Designing a minibinder against a Daphnia cystatin domain-containing protein

The target is a cystatin domain-containing protein from Daphnia.

Target sequence, which may be one domain of the protein: MTGGISDNDEPATAEVQTLVEQVKDQITGKMNGTFEVFEAITFRSQVVAGRNYFVKIHVGNDKCIHARIYKNLQREVSVHSIQEDKTREDPITYF

Starting minibinder sequence: QEEEEELEEQLEFIEQNMAQVRDFIKEAKAGPGMSDEDFEDLEAMMEELQAQYRKLKRKLKKLKQ

Predicted complex (target, then binder):
Amino acid sequence: MTGGISDNDEPATAEVQTLVEQVKDQITGKMNGTFEVFEAITFRSQVVAGRNYFVKIHVGNDKCIHARIYKNLQREVSVHSIQEDKTREDPITYF
Amino acid sequence: QEEEEELEEQLEFIEQNMAQVRDFIKEAKAGPGMSDEDFEDLEAMMEELQAQYRKLKRKLKKLKQ
């Protein structure tokens, strides 16, 4: 759904970094790895019944992932999906 | 034809999301209570959804001309 995602990459805020930390175990479990660096860099969002966050996460060695994180109406946070093997320059797209 | 179908799907999705938020607000008013700040956030979310809905409706109307 491309019509609802924000048009611009925004710098990660403290709120976004908190979301990333809340779901870190879900992300590492899906990737079968550990990360020395796990830092939100930029994001885009989409209003649904709740909010979807499409977050660029730096995972060390100049590598990033893009994670789609859903915050529901009860403010529960979960990982929808992950795109691996991204760079800092790869655009955040809807997935 | 394909763009029109995509817009119609997006509109339906937004309608479903608005219905879910509306139902959630209704249940919150009937239940154990929610802060004024929480209600303000839900109303802001509804306004964002409505703005997106209006935008896509205008886009669809132009495609059908």

Every structure and every change in binding described here is a computed prediction, not a measurement.

The first variant carries Q10E and F24Y, both in the binder's first helix. Q10 rests against the target's M1, and F24 against its L73 and Q74. Compared with the starting design, the predicted binding outcome is a gain, and this becomes the parent sequence for further mutations. Y24 keeps the same partners, while E10 adds hydrogen bonds to the target's T2 and the backbone of G3. A carboxylate accepts hydrogen bonds well, which may explain the gain, though neither mutation is tested alone.

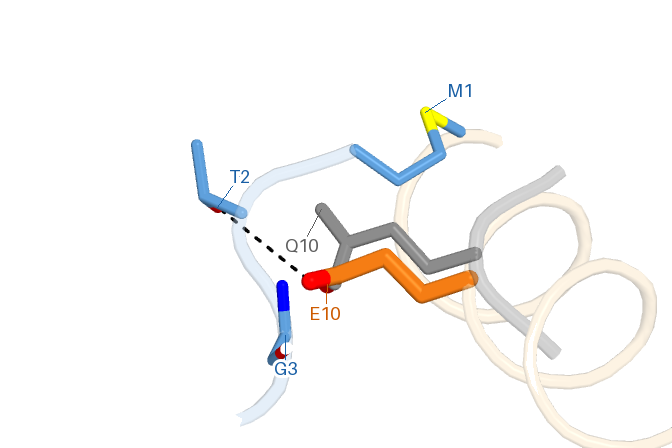
Q10E beside target M1, T2 and G3, with the old side chain gray, the new one orange and target residues blue. Here and below, any dashes link polar atoms that lie close in one sampled model; the text follows the consensus of the predictions, so the two can differ.

Next come E6T and Y24E in the first helix and E48D in the second. E6 has no steady partner, Y24 lies against target L73 and Q74, and E48 touches target V47 and forms a salt bridge with R51. Predicted affinity goes sharply down. No reliable bound structure emerges, but losing a ring and shortening an acid's reach could both contribute.

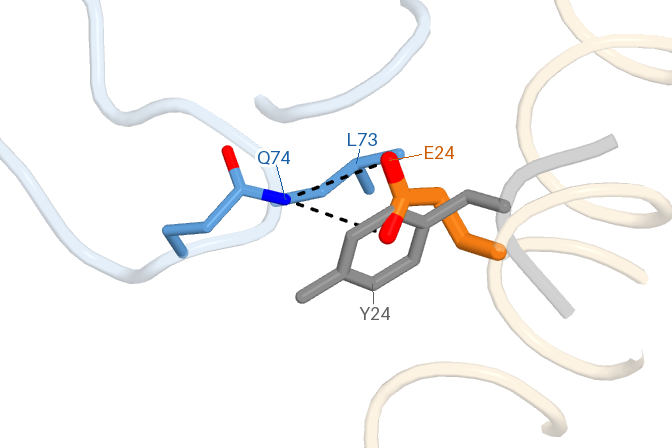
Y24E beside target L73 and Q74.

E48T and L49P alter second-helix neighbors that both touch target V47, with E48 also pairing with R51. This variant is predicted to bind far more loosely than the parent sequence. Its placement is uncertain. Threonine cannot form a salt bridge, and proline, lacking a backbone amide hydrogen, probably disrupts the helix.

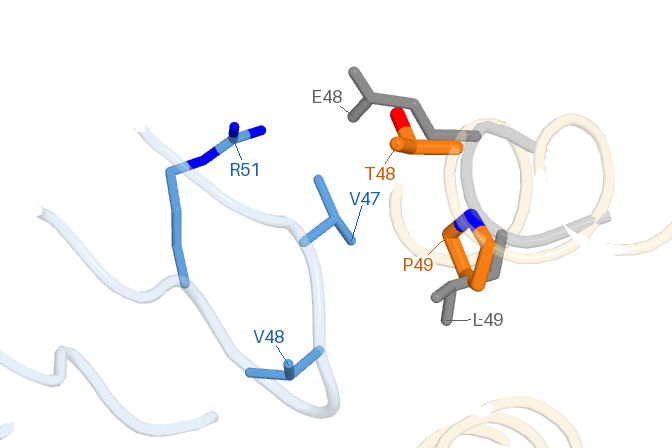
E48T and L49P overlaid on the parent's pose, near target V47, V48 and R51.

V21W and Y24W put tryptophans in the first helix, where V21 meets target A49 and Y24 meets L73 and Q74. With these changes, the computed outcome for binding is a large decline. The complex cannot be modelled with confidence; the bulky rings may simply not fit against these target loops.

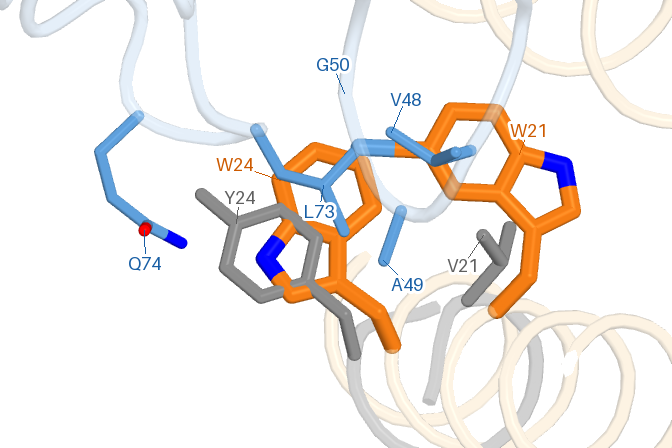
V21W and Y24W near target V48, A49, G50, L73 and Q74.

Another variant pairs E10N with Y24G. E10 engages the target's N-terminal M1, T2 and G3, while Y24 covers its L73 and Q74. Against the parent sequence, the predicted outcome is a large loss. N10 still touches M1 but makes none of the hydrogen bonds, and G24 has no steady contact. Asparagine is probably too short, and glycine has no side chain to pack.

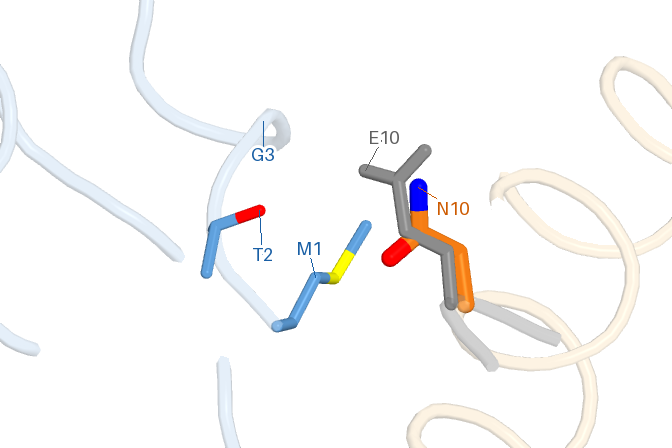
E10N beside target M1, T2 and G3.

E6N changes a position with no regular contact, and L49I reshapes a side chain lying on target V47. Modelled affinity goes down. N6 grazes target M1 and I49 still meets V47, but the binder's N17 loses its hydrogen bond to the target's A49 backbone, and its Q52 comes off target G4. Isoleucine branches closer to the backbone than leucine and may nudge the binder out of position.

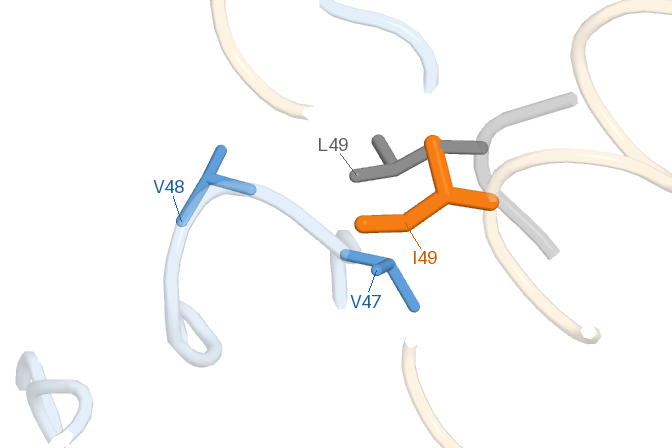
L49I beside target V47 and V48.

V21F, Y24Q and M45N arrive together. V21 touches target A49, Y24 touches L73 and Q74, and M45 reaches G50 and L73 from the second helix. The variant is expected to bind much more loosely than the parent sequence. There is no dependable pose to inspect, but crowding one nonpolar site while making the others polar plausibly spoils the packing.

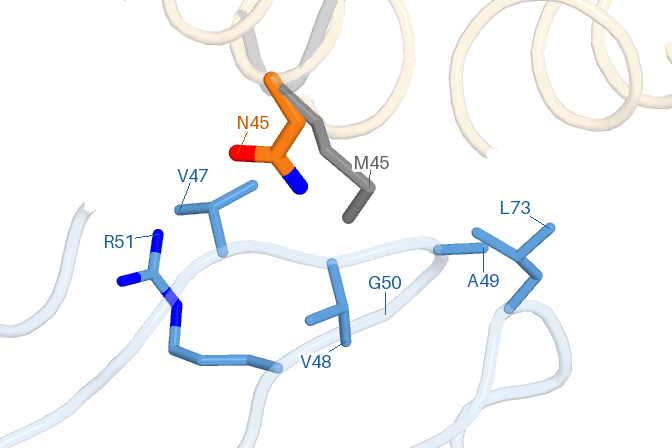
M45N overlaid on the parent's pose, near target V47 through R51 and L73.

F13S replaces a first-helix ring that sits on target M1 and V48, and M45D replaces the methionine against target G50 and L73. The predicted result for binding is a decline. S13 loses steady contact, and the binder's N17 loses its hydrogen bond to target A49. D45 does touch V47 and form a salt bridge with R51, apparently too little to repay what is lost.

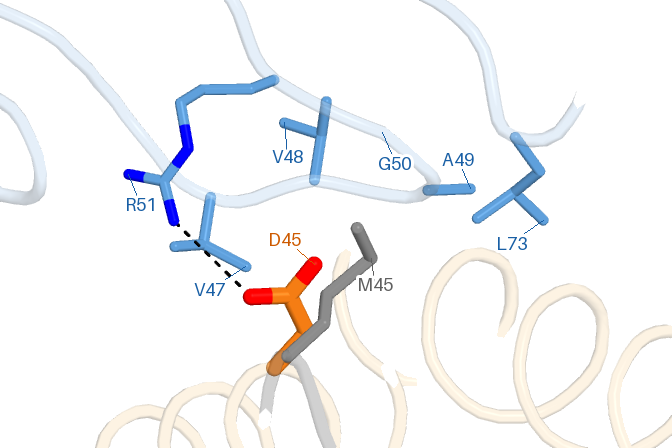
M45D near target V47 through R51 and L73.

Q1S, at the binder's N-terminus, comes with L56Y in the second helix. Neither original residue has a steady target contact. Relative to the parent sequence, the computed binding outcome is a gain, and both mutations are carried forward. S1 still has no partner, but Y56 hydrogen bonds to the backbone of target G4, and the binder's L49 now also touches target V48. Tyrosine's longer reach and polar tip make it the likelier contributor.

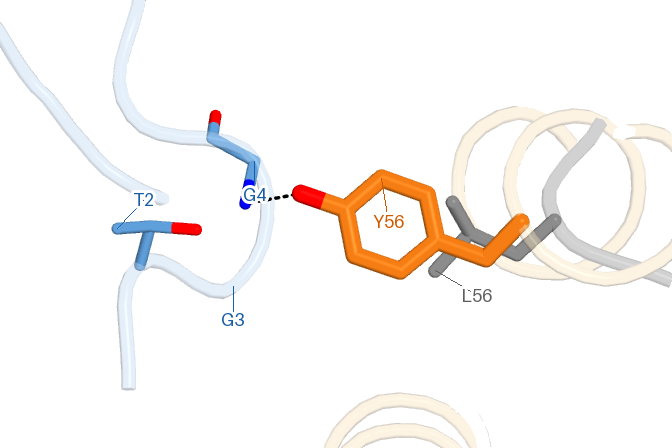
L56Y beside target T2, G3 and G4.

The next variant combines E10H, Y24Q and E48F. E10 holds the target's N-terminus, Y24 meets its L73 and Q74, and E48 its V47 and R51. Predicted affinity falls steeply. No trustworthy complex results, perhaps because the variant gives up two well-placed carboxylates and the tyrosine ring at once.

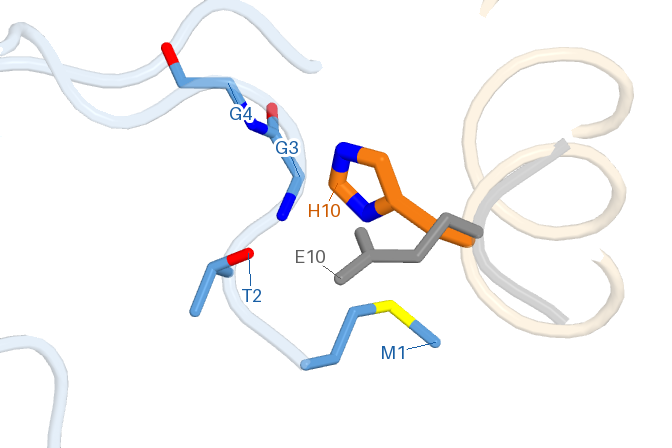
E10H overlaid on the parent's pose, near target M1 through G4.

Y24M is joined by D41E and Q52F in the second helix. Y24 lies on target L73 and Q74, D41 pairs with R75, and Q52 brushes G4 and V47. Binding is predicted to be far looser than for the parent sequence. Yet M24 and E41 keep those partners, and F52 settles against G4 and V47. The binder's L49 loses target V48, but the contacts do not explain so large a drop.

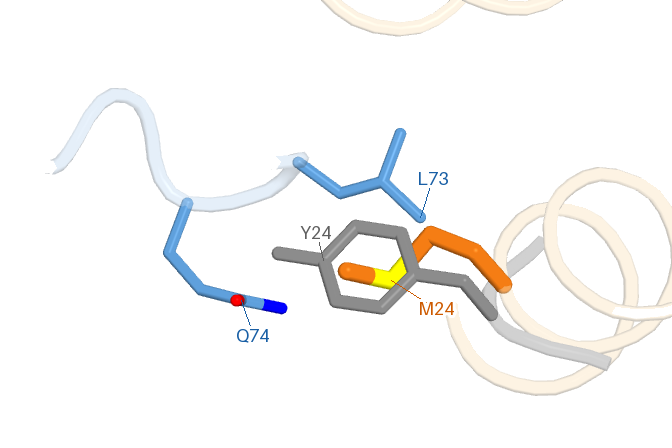
Y24M beside target L73 and Q74.

N17Y and M45I change one residue in each helix. N17 touches target V48 and hydrogen bonds to the A49 backbone, while M45 lies over A49, G50 and L73. The modelled effect on binding is a large decline, and the binder finds no convincing position. Tyrosine may be too large to replace a small amide against the target's backbone, though this variant cannot separate the mutations.

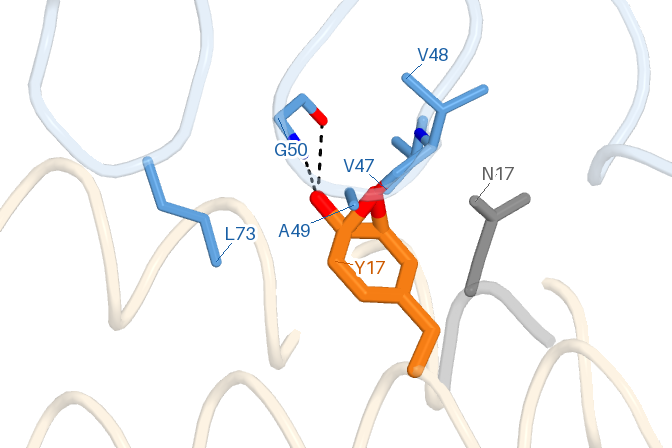
N17Y near target V47 through G50 and L73.

F13Y, N17D and M45Q surround the same target loop. F13 contacts the target's M1 and V48, N17 its V48 and A49, and M45 its A49, G50 and L73. Set against the parent sequence, the predicted outcome is a heavy loss. The bound arrangement is unresolved. Aspartate lacks asparagine's hydrogen bond donor, and added polarity probably suits this largely nonpolar loop poorly.

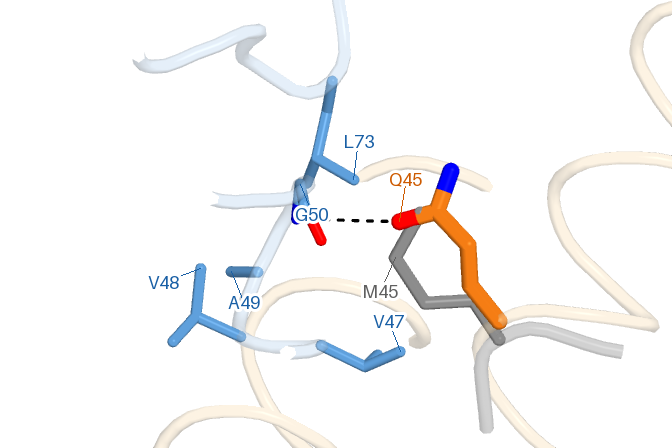
M45Q near target V47 through G50 and L73.

E9Y and F13I in the first helix accompany Q52R. E9 grazes target M1, F13 rests on M1 and V48, and Q52 lightly touches G4 and V47. Predicted affinity stays about flat, so the parent sequence is kept. R52 lies along target G3 and G4 and hydrogen bonds to the G3 and V47 backbones. Meanwhile, Y9 and I13 make no steady contact, and the binder loses N17's hydrogen bond and the D41 and E48 salt bridges. Gains and losses seem to cancel.

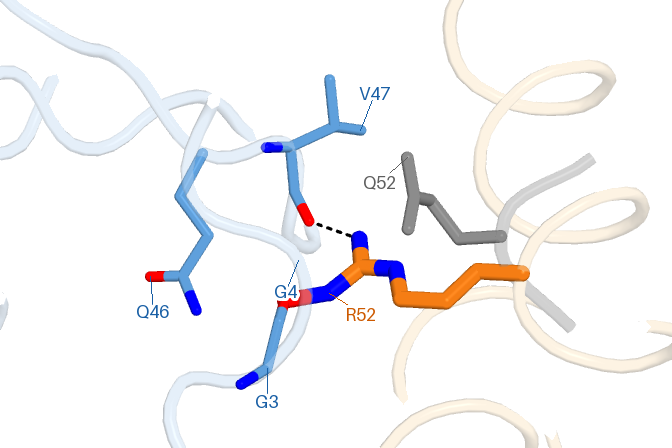
Q52R beside target G3, G4, Q46 and V47.

D38V and L49V both fall in the second helix, where D38 forms a salt bridge with target R75 and L49 covers V47 and V48. The variant is computed to bind far more loosely than the parent sequence. It has no reliable pose, but valine cannot pair with arginine, and at position 49 its branching near the backbone may fit poorly, as suspected for isoleucine.

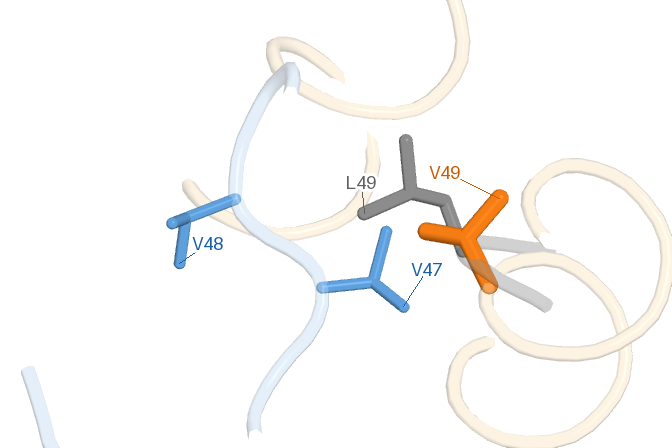
L49V beside target V47 and V48.

Y24L and Y56W replace the tyrosine on target L73 and Q74 and the one bonded to the target's G4 backbone. After these changes, the expected outcome for binding is a steep decline. The geometry is uncertain. Leucine lacks the flat ring and tryptophan the hydroxyl, and either could matter.

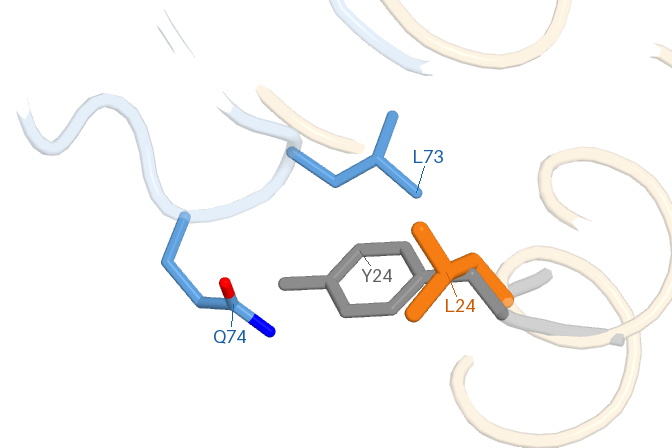
Y24L overlaid on the parent's pose, beside target L73 and Q74.

E6M, M45I and Q52N come next. E6 has no steady partner, M45 touches target A49, G50 and L73, and Q52 skims G4 and V47. Compared with the parent sequence, the predicted outcome is a gain, and all three are carried forward. M6 and N52 add no contacts. I45 sits on target V47 and G50, while the binder's V21 and L42 now reach L73, suggesting a snugger nonpolar fit. Since M45I is tolerated here, N17Y looks the likelier cause of that earlier pair's decline.

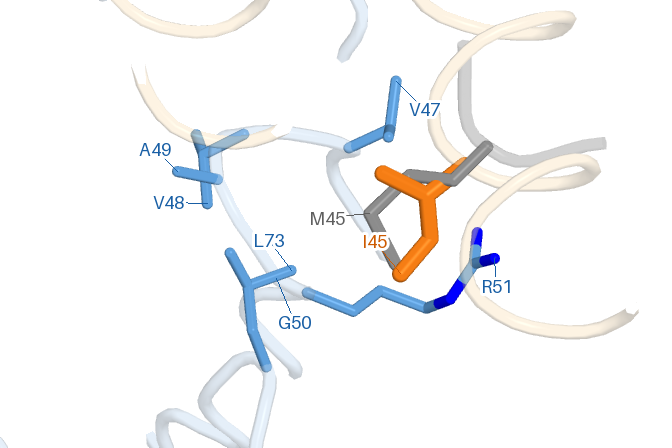
M45I near target V47 through R51 and L73.

E10K and E48R reverse two binder charges. E10 hydrogen bonds to target T2 and G3, and E48 touches V47 and pairs with R51. Computed affinity drops sharply. K10 merely touches T2, and R48 puts a positive charge near R51. The binder's I45 also loses target V47, and its Y56 loses G3 and G4. Repulsion and a weakened hold on the target's N-terminus are the likely reasons.

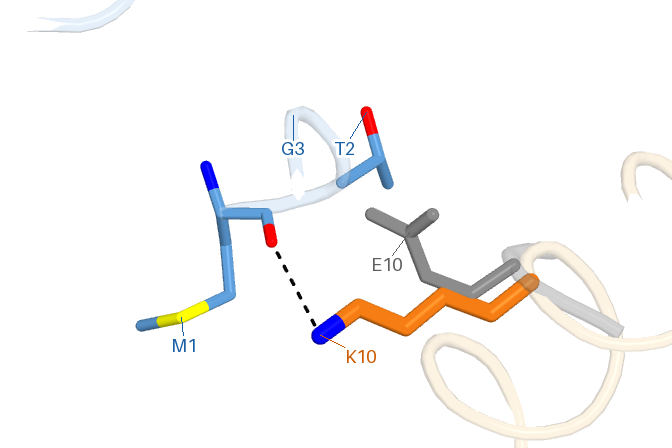
E10K beside target M1, T2 and G3.

A28K changes a first-helix residue with no steady contact, and D41E lengthens an acid that now only grazes target R75. Predicted binding is about indistinguishable from that of the parent sequence, which is retained. K28 finds no partner, while E41 forms a salt bridge with R75. That bridge may add little because the binder's D38 already pairs with the same arginine.

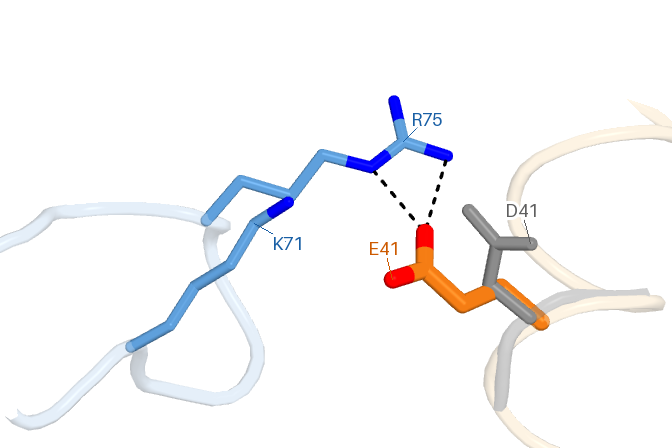
D41E beside target K71 and R75.

The best design overall carries Q1S, E6M, Q10E, F24Y, M45I, Q52N and L56Y. It is predicted to bind far better than the starting design, with a confidently modelled interface.

Its sequence is: SEEEEMLEEELEFIEQNMAQVRDYIKEAKAGPGMSDEDFEDLEAIMEELQANYRKYKRKLKKLKQ

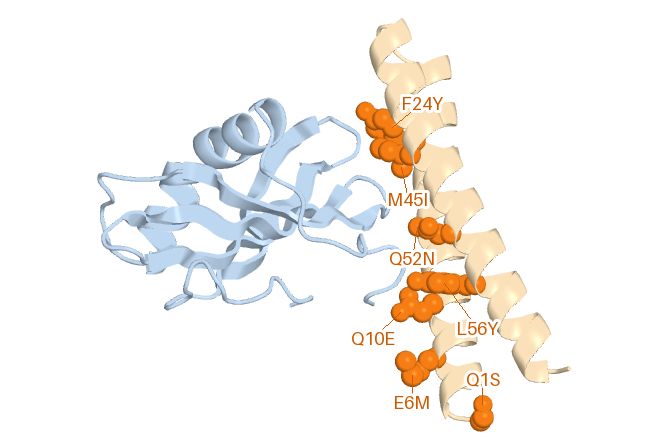
The final complex, with the target pale blue, the binder pale orange and side chains that differ from the start shown as orange spheres.

At the target's N-terminus, the predictions favor side chains that can hydrogen bond to its backbone: glutamate at binder position 10 for T2 and G3, and tyrosine at 56 for G4. Around target V47 through G50, they favor close nonpolar packing from the binder's F13, V21, I45 and L49, with Q20 alongside and the small amide of N17 bonding to the target's A49 backbone. Target L73 and Q74 suit a single aromatic ring at binder position 24, with V21 and L42 helping to cover L73. Acids at binder positions 38 and 48 complement target R75 and R51.

Because the mutations come in groups, these preferences are inferences. The predictions argue against positive charge at binder positions 10 and 48, bulky rings at 17 and 21, polar residues at 45, proline or beta-branched residues at 49, and trading the ring at 24 for tryptophan or a nonaromatic side chain. They favor a new contact mainly when it leaves the surrounding packing and hydrogen bonds largely in place.